# Fitting an antibody to an ABM domain-containing protein

How does an antibody grip a surface where nonpolar side chains lie among lysines and glutamates? Covering the former is favorable, but covering a charge costs it its water. This largely helical site on an ABM domain-containing protein from Bacteroidota poses that problem. Nothing here is measured; every structure and outcome is predicted.

Target: MLIRLVKMHFSADSVAKFKETFQAVQPKIAAFKGCSAVQLLQDNTNPDVFFTISHWEDEQHLEDYRQSPLFRETWAIVKPMFLSKAEAWSLLAP

Starting antibody Fv: VH: QVQLVQSGAEVKKPGSSVKVSCKASGYTSTKTTWNWVRQAPGQGLEYLGIIITSNGYINYNEKFKGRVTITADKSTSTAYMELSSLRSEDTAVYYCARESEDDRKKGSGISVWGQGTMVTVSS VL: DVVMTQSPLSLPVTLGQPASISCRSSQSLDERLLRLFLYWFQQRPGQSPRRLIYQASNRDSGVPDRFSGSGSGTDFTLKISRVEAEDVGVYYCMQFIQGQATFGQGTKLEIK

In silico complex, binder last:
Amino acid sequence: MLIRLVKMHFSADSVAKFKETFQAVQPKIAAFKGCSAVQLLQDNTNPDVFFTISHWEDEQHLEDYRQSPLFRETWAIVKPMFLSKAEAWSLLAP
Amino acid sequence: QVQLVQSGAEVKKPGSSVKVSCKASGYTSTKTTWNWVRQAPGQGLEYLGIIITSNGYINYNEKFKGRVTITADKSTSTAYMELSSLRSEDTAVYYCARESEDDRKKGSGISVWGQGTMVTVSS
Amino acid sequence: DVVMTQSPLSLPVTLGQPASISCRSSQSLDERLLRLFLYWFQQRPGQSPRRLIYQASNRDSGVPDRFSGSGSGTDFTLKISRVEAEDVGVYYCMQFIQGQATFGQGTKLEIK
Repeated sequence: MLIRLVKMHFSADSVAKFKETFQAVQPKIAAFKGCSAVQLLQDNTNPDVFFTISHWEDEQHLEDYRQSPLFRETWAIVKPMFLSKAEAWSLLAP
Repeated sequence: QVQLVQSGAEVKKPGSSVKVSCKASGYTSTKTTWNWVRQAPGQGLEYLGIIITSNGYINYNEKFKGRVTITADKSTSTAYMELSSLRSEDTAVYYCARESEDDRKKGSGISVWGQGTMVTVSS
Repeated sequence: DVVMTQSPLSLPVTLGQPASISCRSSQSLDERLLRLFLYWFQQRPGQSPRRLIYQASNRDSGVPDRFSGSGSGTDFTLKISRVEAEDVGVYYCMQFIQGQATFGQGTKLEIK
């Protein structure tokens, strides 16, 4: 199982629109082939910083998602909202 | 391809409950989405709700909240929709629907439909 | 909540002529998401619904190329270039967002 963590820092005036966008797509991501969990988290001290945590069967299933219209259209919508470049990690249990 | 086979027609009295089953065959994934839709005679399609088995997500149409329960059994590839406190206006054909394997690769859904289950509520 | 509004609700057509069905979404989301989650279904008399179009414009396998979908903003269109007798039935647009599918009222296509 692969865990994908993505950190995003939004402009303050984009936060509401980002949350709305995520809520619209989250069930479809969770149903995507190879995905077993999708969660949105907000930084406790900086309300403009968010993390997504998603669980994938393997790297190929994550890559298939990243190449899908679901990911590409969603990312195109949210990327302009960032104050800085998003960071991402693909993690395994030790 | 995934195929959906639903339980047979039912005749129910007002105030009772009905539980419709939907069994998938030709399916290879343990993570899936189940949708339930109904159609009263001469009427359009009306959505009841969804279960996503990968994370246990459930969402019901507000109109039916409190009366509808959707469940799934991964081991038998079967989903269930139970509607309680039946009224005559609940007379309808009840459909299950879900994504195909191709849909799961595209992030789309609701391409595979069961044959429908007629539920008649009469006094 | 979300409303999908179809027009017309009744569509009598002469065989071999084109048909066009409109659908409007009440959603305020980005139009790219509206297209991504937009579907068209056909229901022939006595049958289960059959998906024709997904993601607003992509035809399902086995759907004749006389069917096409398009749309921008909140407005979507299903076109049939040359209506055939087998096309009789009710057509539904549907939008599937936030784990909720919302159907239009349906358009009954008939041969006149």

The prefixes H: and L: mark the binder's heavy and light chains, each numbered sequentially, and unprefixed residues are the target's. Each variant is made from, and compared with, the best design so far, called the reference.

## Around the target's lysines

How do H:K105→L and L:L33→W affect recognition of the target? Predicted recognition suffers. H:K105, in CDR-H3, lies against K33 despite their like charges, and L:L33, in CDR-L1, rests on I77. Leucine would remove the repulsion, while tryptophan might crowd I77, but the variant has no reliable pose to show either effect.

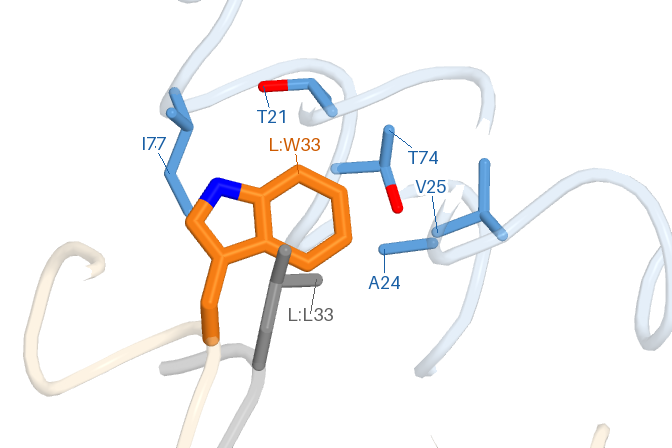
L:L33→W near target V25, T74 and I77, with the old side chain gray, the new one orange and target residues blue. Throughout, dashed lines are the polar contacts of just the one model drawn; the description keeps to bonds found in a majority of the models.

Would dropping L:F37→R with L:Y39→F mean missing a better binder? No, predicted binding declines sharply. In the reference, L:F37 covers V25, K28 and L70, and L:Y39 hydrogen-bonds to K28. The new pose is uncertain, but bringing a positive charge toward that lysine while removing its hydroxyl partner is plausibly costly.

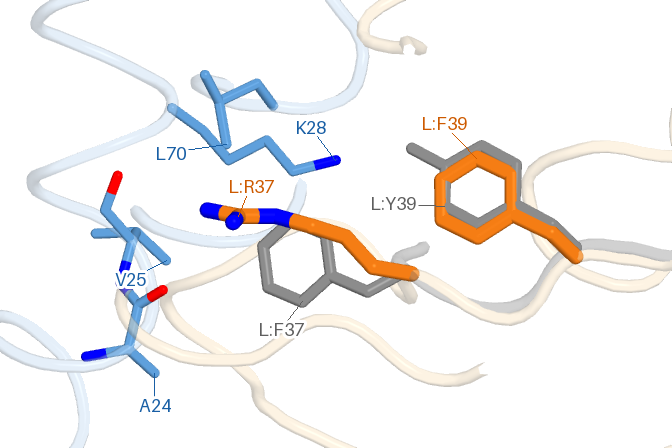
L:F37→R and L:Y39→F, laid onto the reference pose, near target V25, K28 and L70.

Plainly, do H:R104→Y and L:F96→D help or harm? They help predicted binding, and this variant becomes the reference. In CDR-L3, phenylalanine only leans on K28, whereas aspartate also forms a salt bridge with it. H:Y104 still touches K33 but loses arginine's backbone hydrogen bond, and H:S54 loses its bond to A30. The new charge pair is the likeliest benefit, though neither mutation is tested alone.

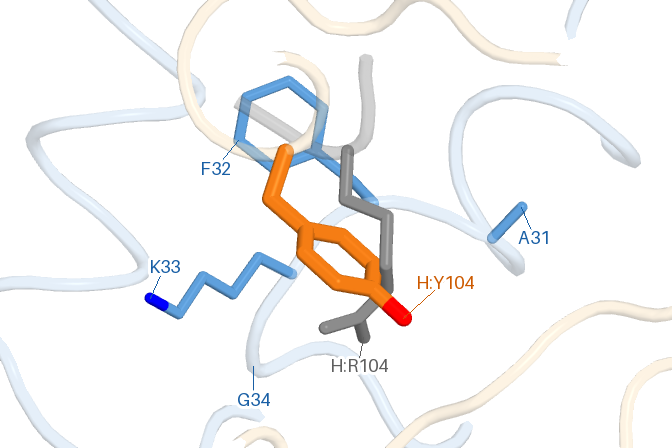
H:R104→Y beside target F32 and K33.

## The light-chain edge and the central helix

Would H:T30→V with L:L29→D be a step backward? Yes, modelled binding worsens greatly. H:30, in CDR-H1, makes no lasting contact either way. L:L29 rests against E20, so aspartate there sets acid beside acid. That repulsion may outweigh the links to K17 and T21 that L:D30 gains as it leaves I77.

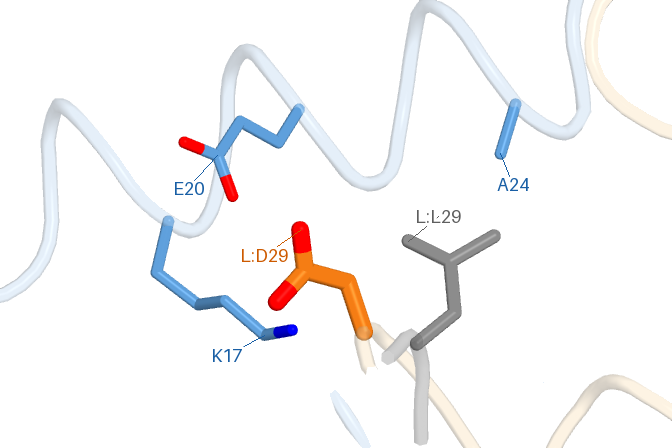
L:L29→D near target K17, E20 and A24.

Is H:K105→M with L:R32→F an upgrade? No, it is a large predicted downgrade. H:K105 only grazes F32 and S68 in this reference, while L:R32 lies against I77. A rigid ring may substitute poorly for arginine's flexible chain, but no dependable pose confirms this.

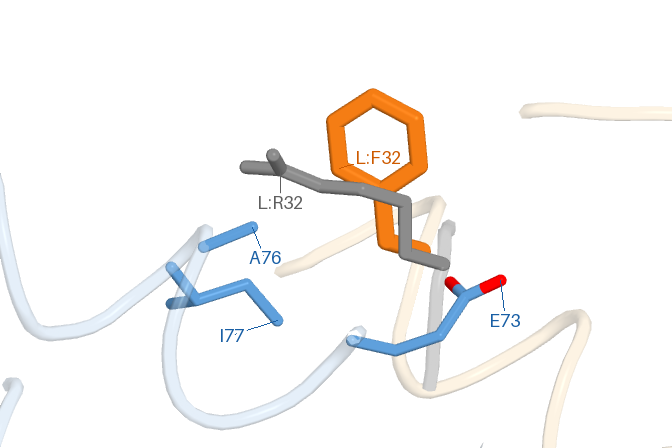
L:R32→F near target E73, A76 and I77.

Do H:T30→Y and H:G109→W strengthen, weaken or preserve binding? They strengthen it, by this prediction, and both are carried forward. Glycine at H:109 hardly reaches K28, whereas tryptophan spreads over P27, K28 and A31, and the H:G107 backbone gains a hydrogen bond to K28. A broad ring suits proline, alanine and lysine's hydrocarbon stem. H:Y30 makes no lasting contact, so the tryptophan probably matters more.

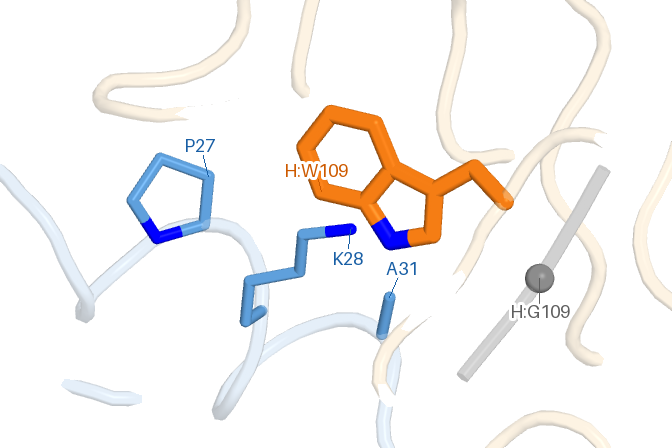
H:G109→W with target P27, K28 and A31.

What do L:Y39→G and L:G99→A do to recognition? It is predicted to suffer. Alanine gains contact with P27, but H:W109 loses its own there. L:Y39 only brushes K28 in this reference, yet removing its ring may leave neighboring side chains unsupported.

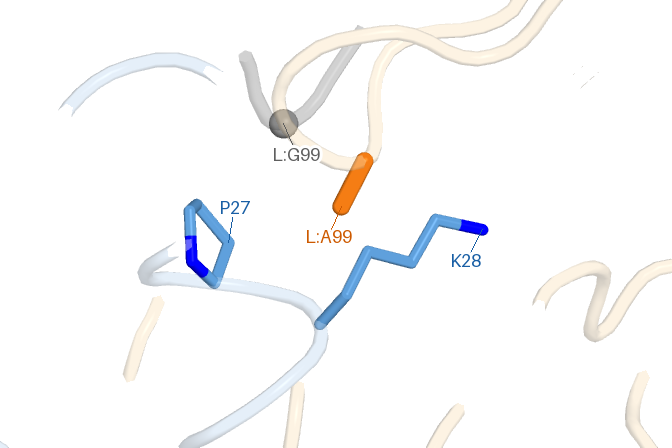
L:G99→A beside target P27 and K28.

## The heavy chain and the target's loop

Would setting aside H:I52→L with H:E101→D overlook a better binder? No, predicted binding is about the same, and the reference stays. In CDR-H2, leucine touches A30 as well as A31, while the shorter acid at H:101 loses the salt bridge to K33. The changes may cancel, or each may matter little.

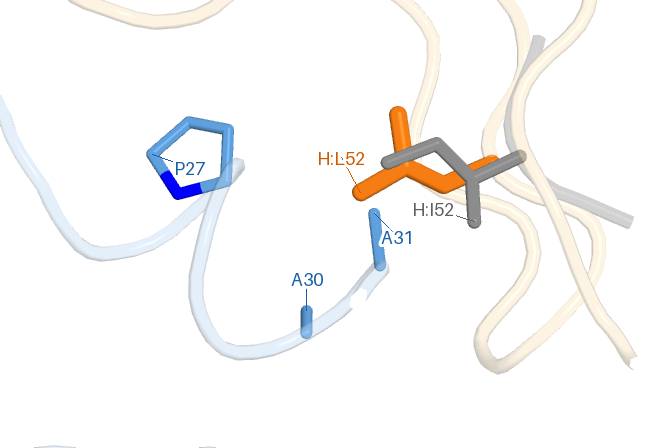
H:I52→L near target P27, A30 and A31.

Do H:Y104→F and L:R32→N help or harm? They harm predicted binding severely. H:F104 stays on K33 and bonds to its backbone, but L:N32 gives up I77 and merely skims E73. Salt bridges appear elsewhere, to D64 and E73, without rescuing the variant. The lost I77 contact is a reasonable suspect.

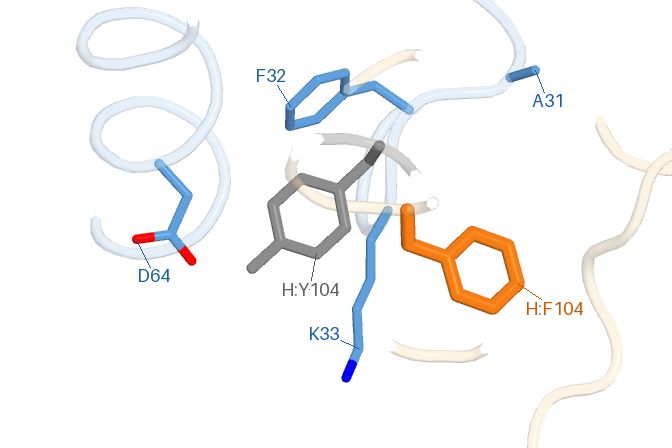
H:Y104→F near target F32, K33 and D64.

Would H:Y104→S with H:W109→G set the binder back? Yes, computed binding worsens. Serine keeps contact with K33 and bonds to its backbone, but glycine surrenders the cover over P27, K28 and A31. H:K105 also returns beside the like-charged K33. The result supports the inference that the tryptophan is valuable.

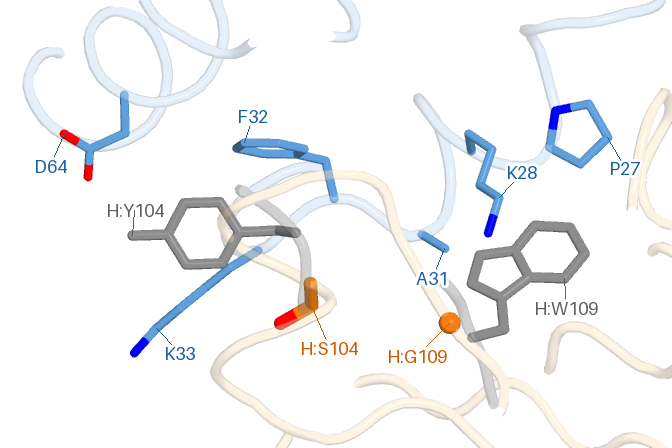
H:Y104→S and H:W109→G with target P27, K28, A31 and K33.

## Across the helical face

Is L:D30→K with L:L36→K an upgrade on the reference? No, a steep downgrade is predicted. L:D30 normally touches I77, and L:L36 sits on P69 and L70. Lysines seem ill suited to these nonpolar partners, particularly in an arginine-rich loop, although the variant cannot be placed with confidence.

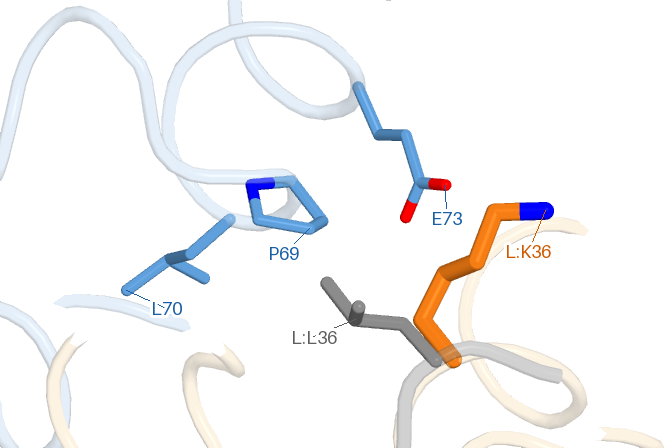
L:L36→K near target P69, L70 and E73.

What is the best estimate for H:S108→R with L:D96→P: stronger, weaker or unchanged binding? Much weaker, by this prediction. Proline cannot keep the salt bridge to K28, and arginine adds positive charge where serine grazes that same lysine. Without a trustworthy pose, this explanation rests on chemistry alone.

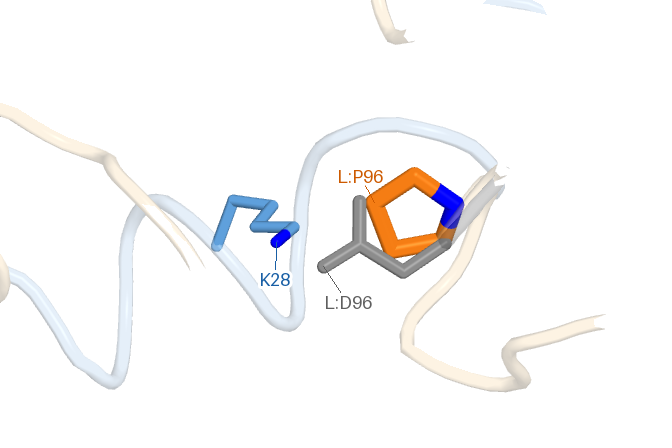
L:D96→P, laid onto the reference pose, beside target K28.

How does recognition respond to H:S108→E and L:I97→M? It is predicted to suffer badly. Glutamate forms a salt bridge with K28, but methionine nearly loses isoleucine's contact with A24. Also gone are the H:G107 bond to K28, the H:E101 bridge to K33 and the H:I52 contact with A31. An added charge pair apparently cannot repay so much disruption.

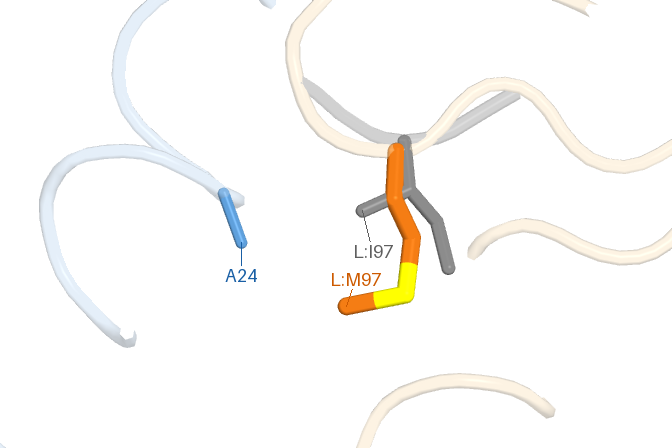
L:I97→M beside target A24.

Would leaving out H:W109→E with L:F37→D cost us a better binder? No, expected binding falls steeply. Both original rings lie against K28 and also cover its nonpolar neighbors. Acids match the lysine's charge but probably cannot replace that surface; no convincing pose emerges to check this.

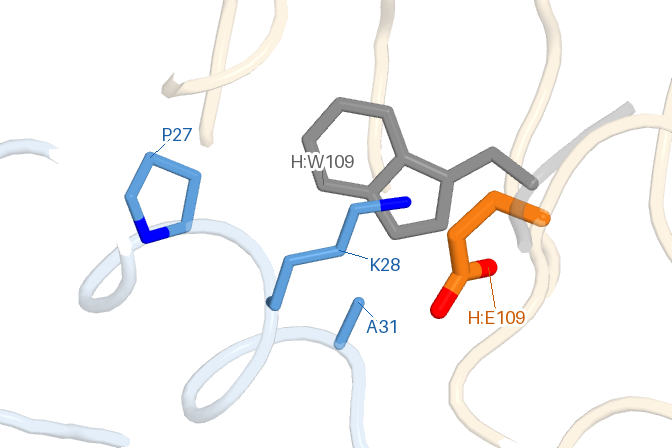
H:W109→E, laid onto the reference pose, near target P27, K28 and A31.

Are L:L29→Y and L:D30→Y helpful or harmful? Very harmful to predicted binding. L:Y29 keeps E20 but loses A24, and L:Y30 leaves I77 for glancing contacts with K17, E20 and T21. The H:E101 salt bridge disappears too. The rings may be too bulky for this stretch of CDR-L1.

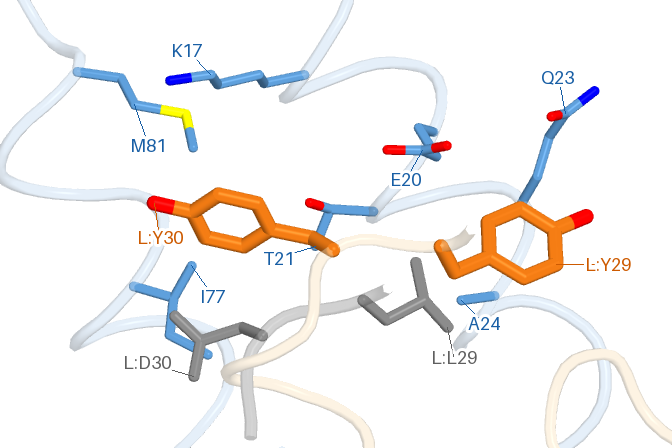
L:L29→Y and L:D30→Y near target K17, E20, T21, A24 and I77.

## The target backbone facing CDR-H2 and CDR-H3

Would H:S54→N with H:Y104→R be a step backward? No, it is a predicted step forward, and becomes the reference. Where serine scarcely reaches the target, the longer asparagine hydrogen-bonds to the backbone of A30 and C35 and nestles against A30 and A31. An amide is a natural partner for exposed peptide groups. The restored arginine regains its backbone bond with K33, so both mutations may contribute.

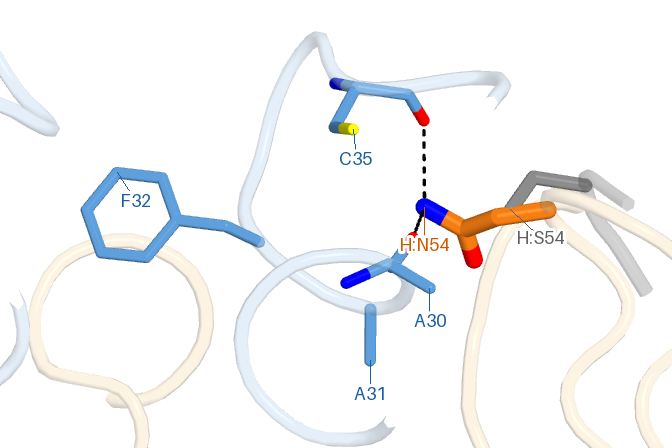
H:S54→N with target A30, A31, F32 and C35.

Is H:R104→D with H:G107→Y an upgrade? No, it is a downgrade in modelled binding. Tyrosine keeps the backbone bond to K28 and reaches P69 and L70, but aspartate lets go of K33, and H:N54 no longer nestles against A30 and A31. Those losses seem to outweigh the new contacts.

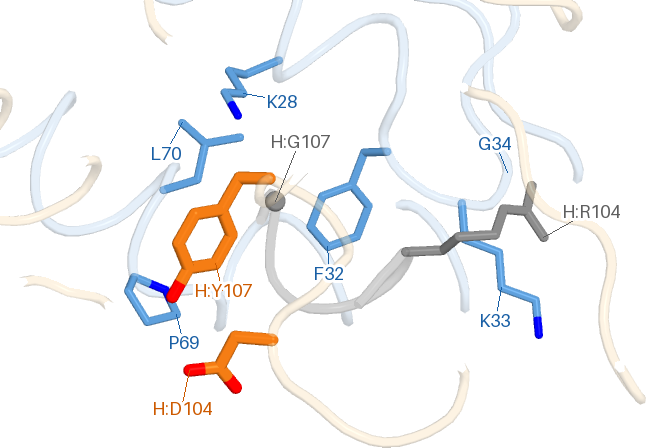
H:G107→Y and H:R104→D near target K28, K33, P69 and L70.

Do H:T32→V and H:N54→D strengthen, weaken or preserve binding? They weaken it, by this prediction. H:32 has no lasting contact before or after. Aspartate loses asparagine's hold on A30 and C35, and H:I52 leaves P27 and A31. A likely reason is that a carboxylate, unlike an amide, cannot donate hydrogen bonds to backbone carbonyls.

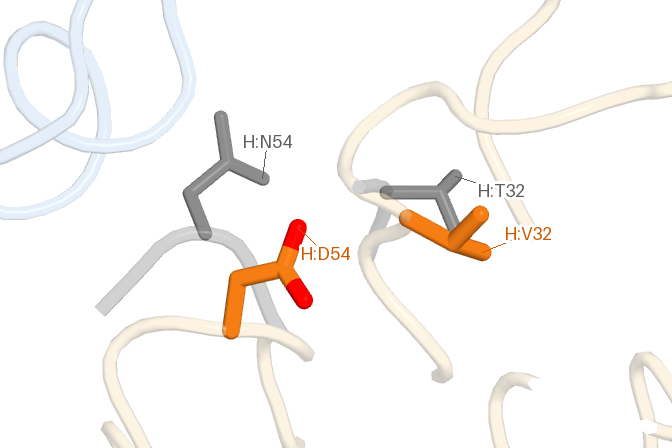
H:N54→D and H:T32→V, with the reference laid onto the variant's pose and no target residue close enough to draw.

## The whole interface

The best design carries H:T30→Y, H:S54→N, H:G109→W and L:F96→D, with H:104 back to arginine. It is predicted to bind far better than the start, and its modelled interface is confident.

Final sequence: VH: QVQLVQSGAEVKKPGSSVKVSCKASGYTSYKTTWNWVRQAPGQGLEYLGIIITNNGYINYNEKFKGRVTITADKSTSTAYMELSSLRSEDTAVYYCARESEDDRKKGSWISVWGQGTMVTVSS VL: DVVMTQSPLSLPVTLGQPASISCRSSQSLDERLLRLFLYWFQQRPGQSPRRLIYQASNRDSGVPDRFSGSGSGTDFTLKISRVEAEDVGVYYCMQDIQGQATFGQGTKLEIK

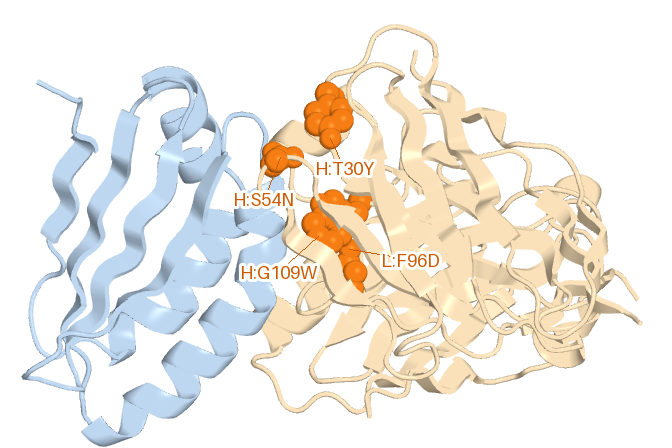
The final complex, with the target pale blue, the binder pale orange and side chains that differ from the start as orange spheres.

What, then, does this target want? Because mutations come in pairs, each position's role is an inference. The predictions favor surrounding K28 with both charge and rings: an acid at L:96, aromatics at H:109 and L:37, and hydrogen bonds from L:Y39 and the H:G107 backbone. They also favor engaging the target's backbone, through an amide at H:54 for A30 and C35, and through the main chains of H:R104 at K33 and L:Q98 at A24. Aliphatic side chains at H:52, L:29, L:33, L:36 and L:97 complete the surface, with L:D30 and L:R32 kept against I77.

The predictions disfavor an acid facing E20, aspartate at H:54, bulky rings at the CDR-L1 positions facing E20 and I77, and charges in place of nonpolar cover. A new salt bridge looks worthwhile only when the packing around it survives.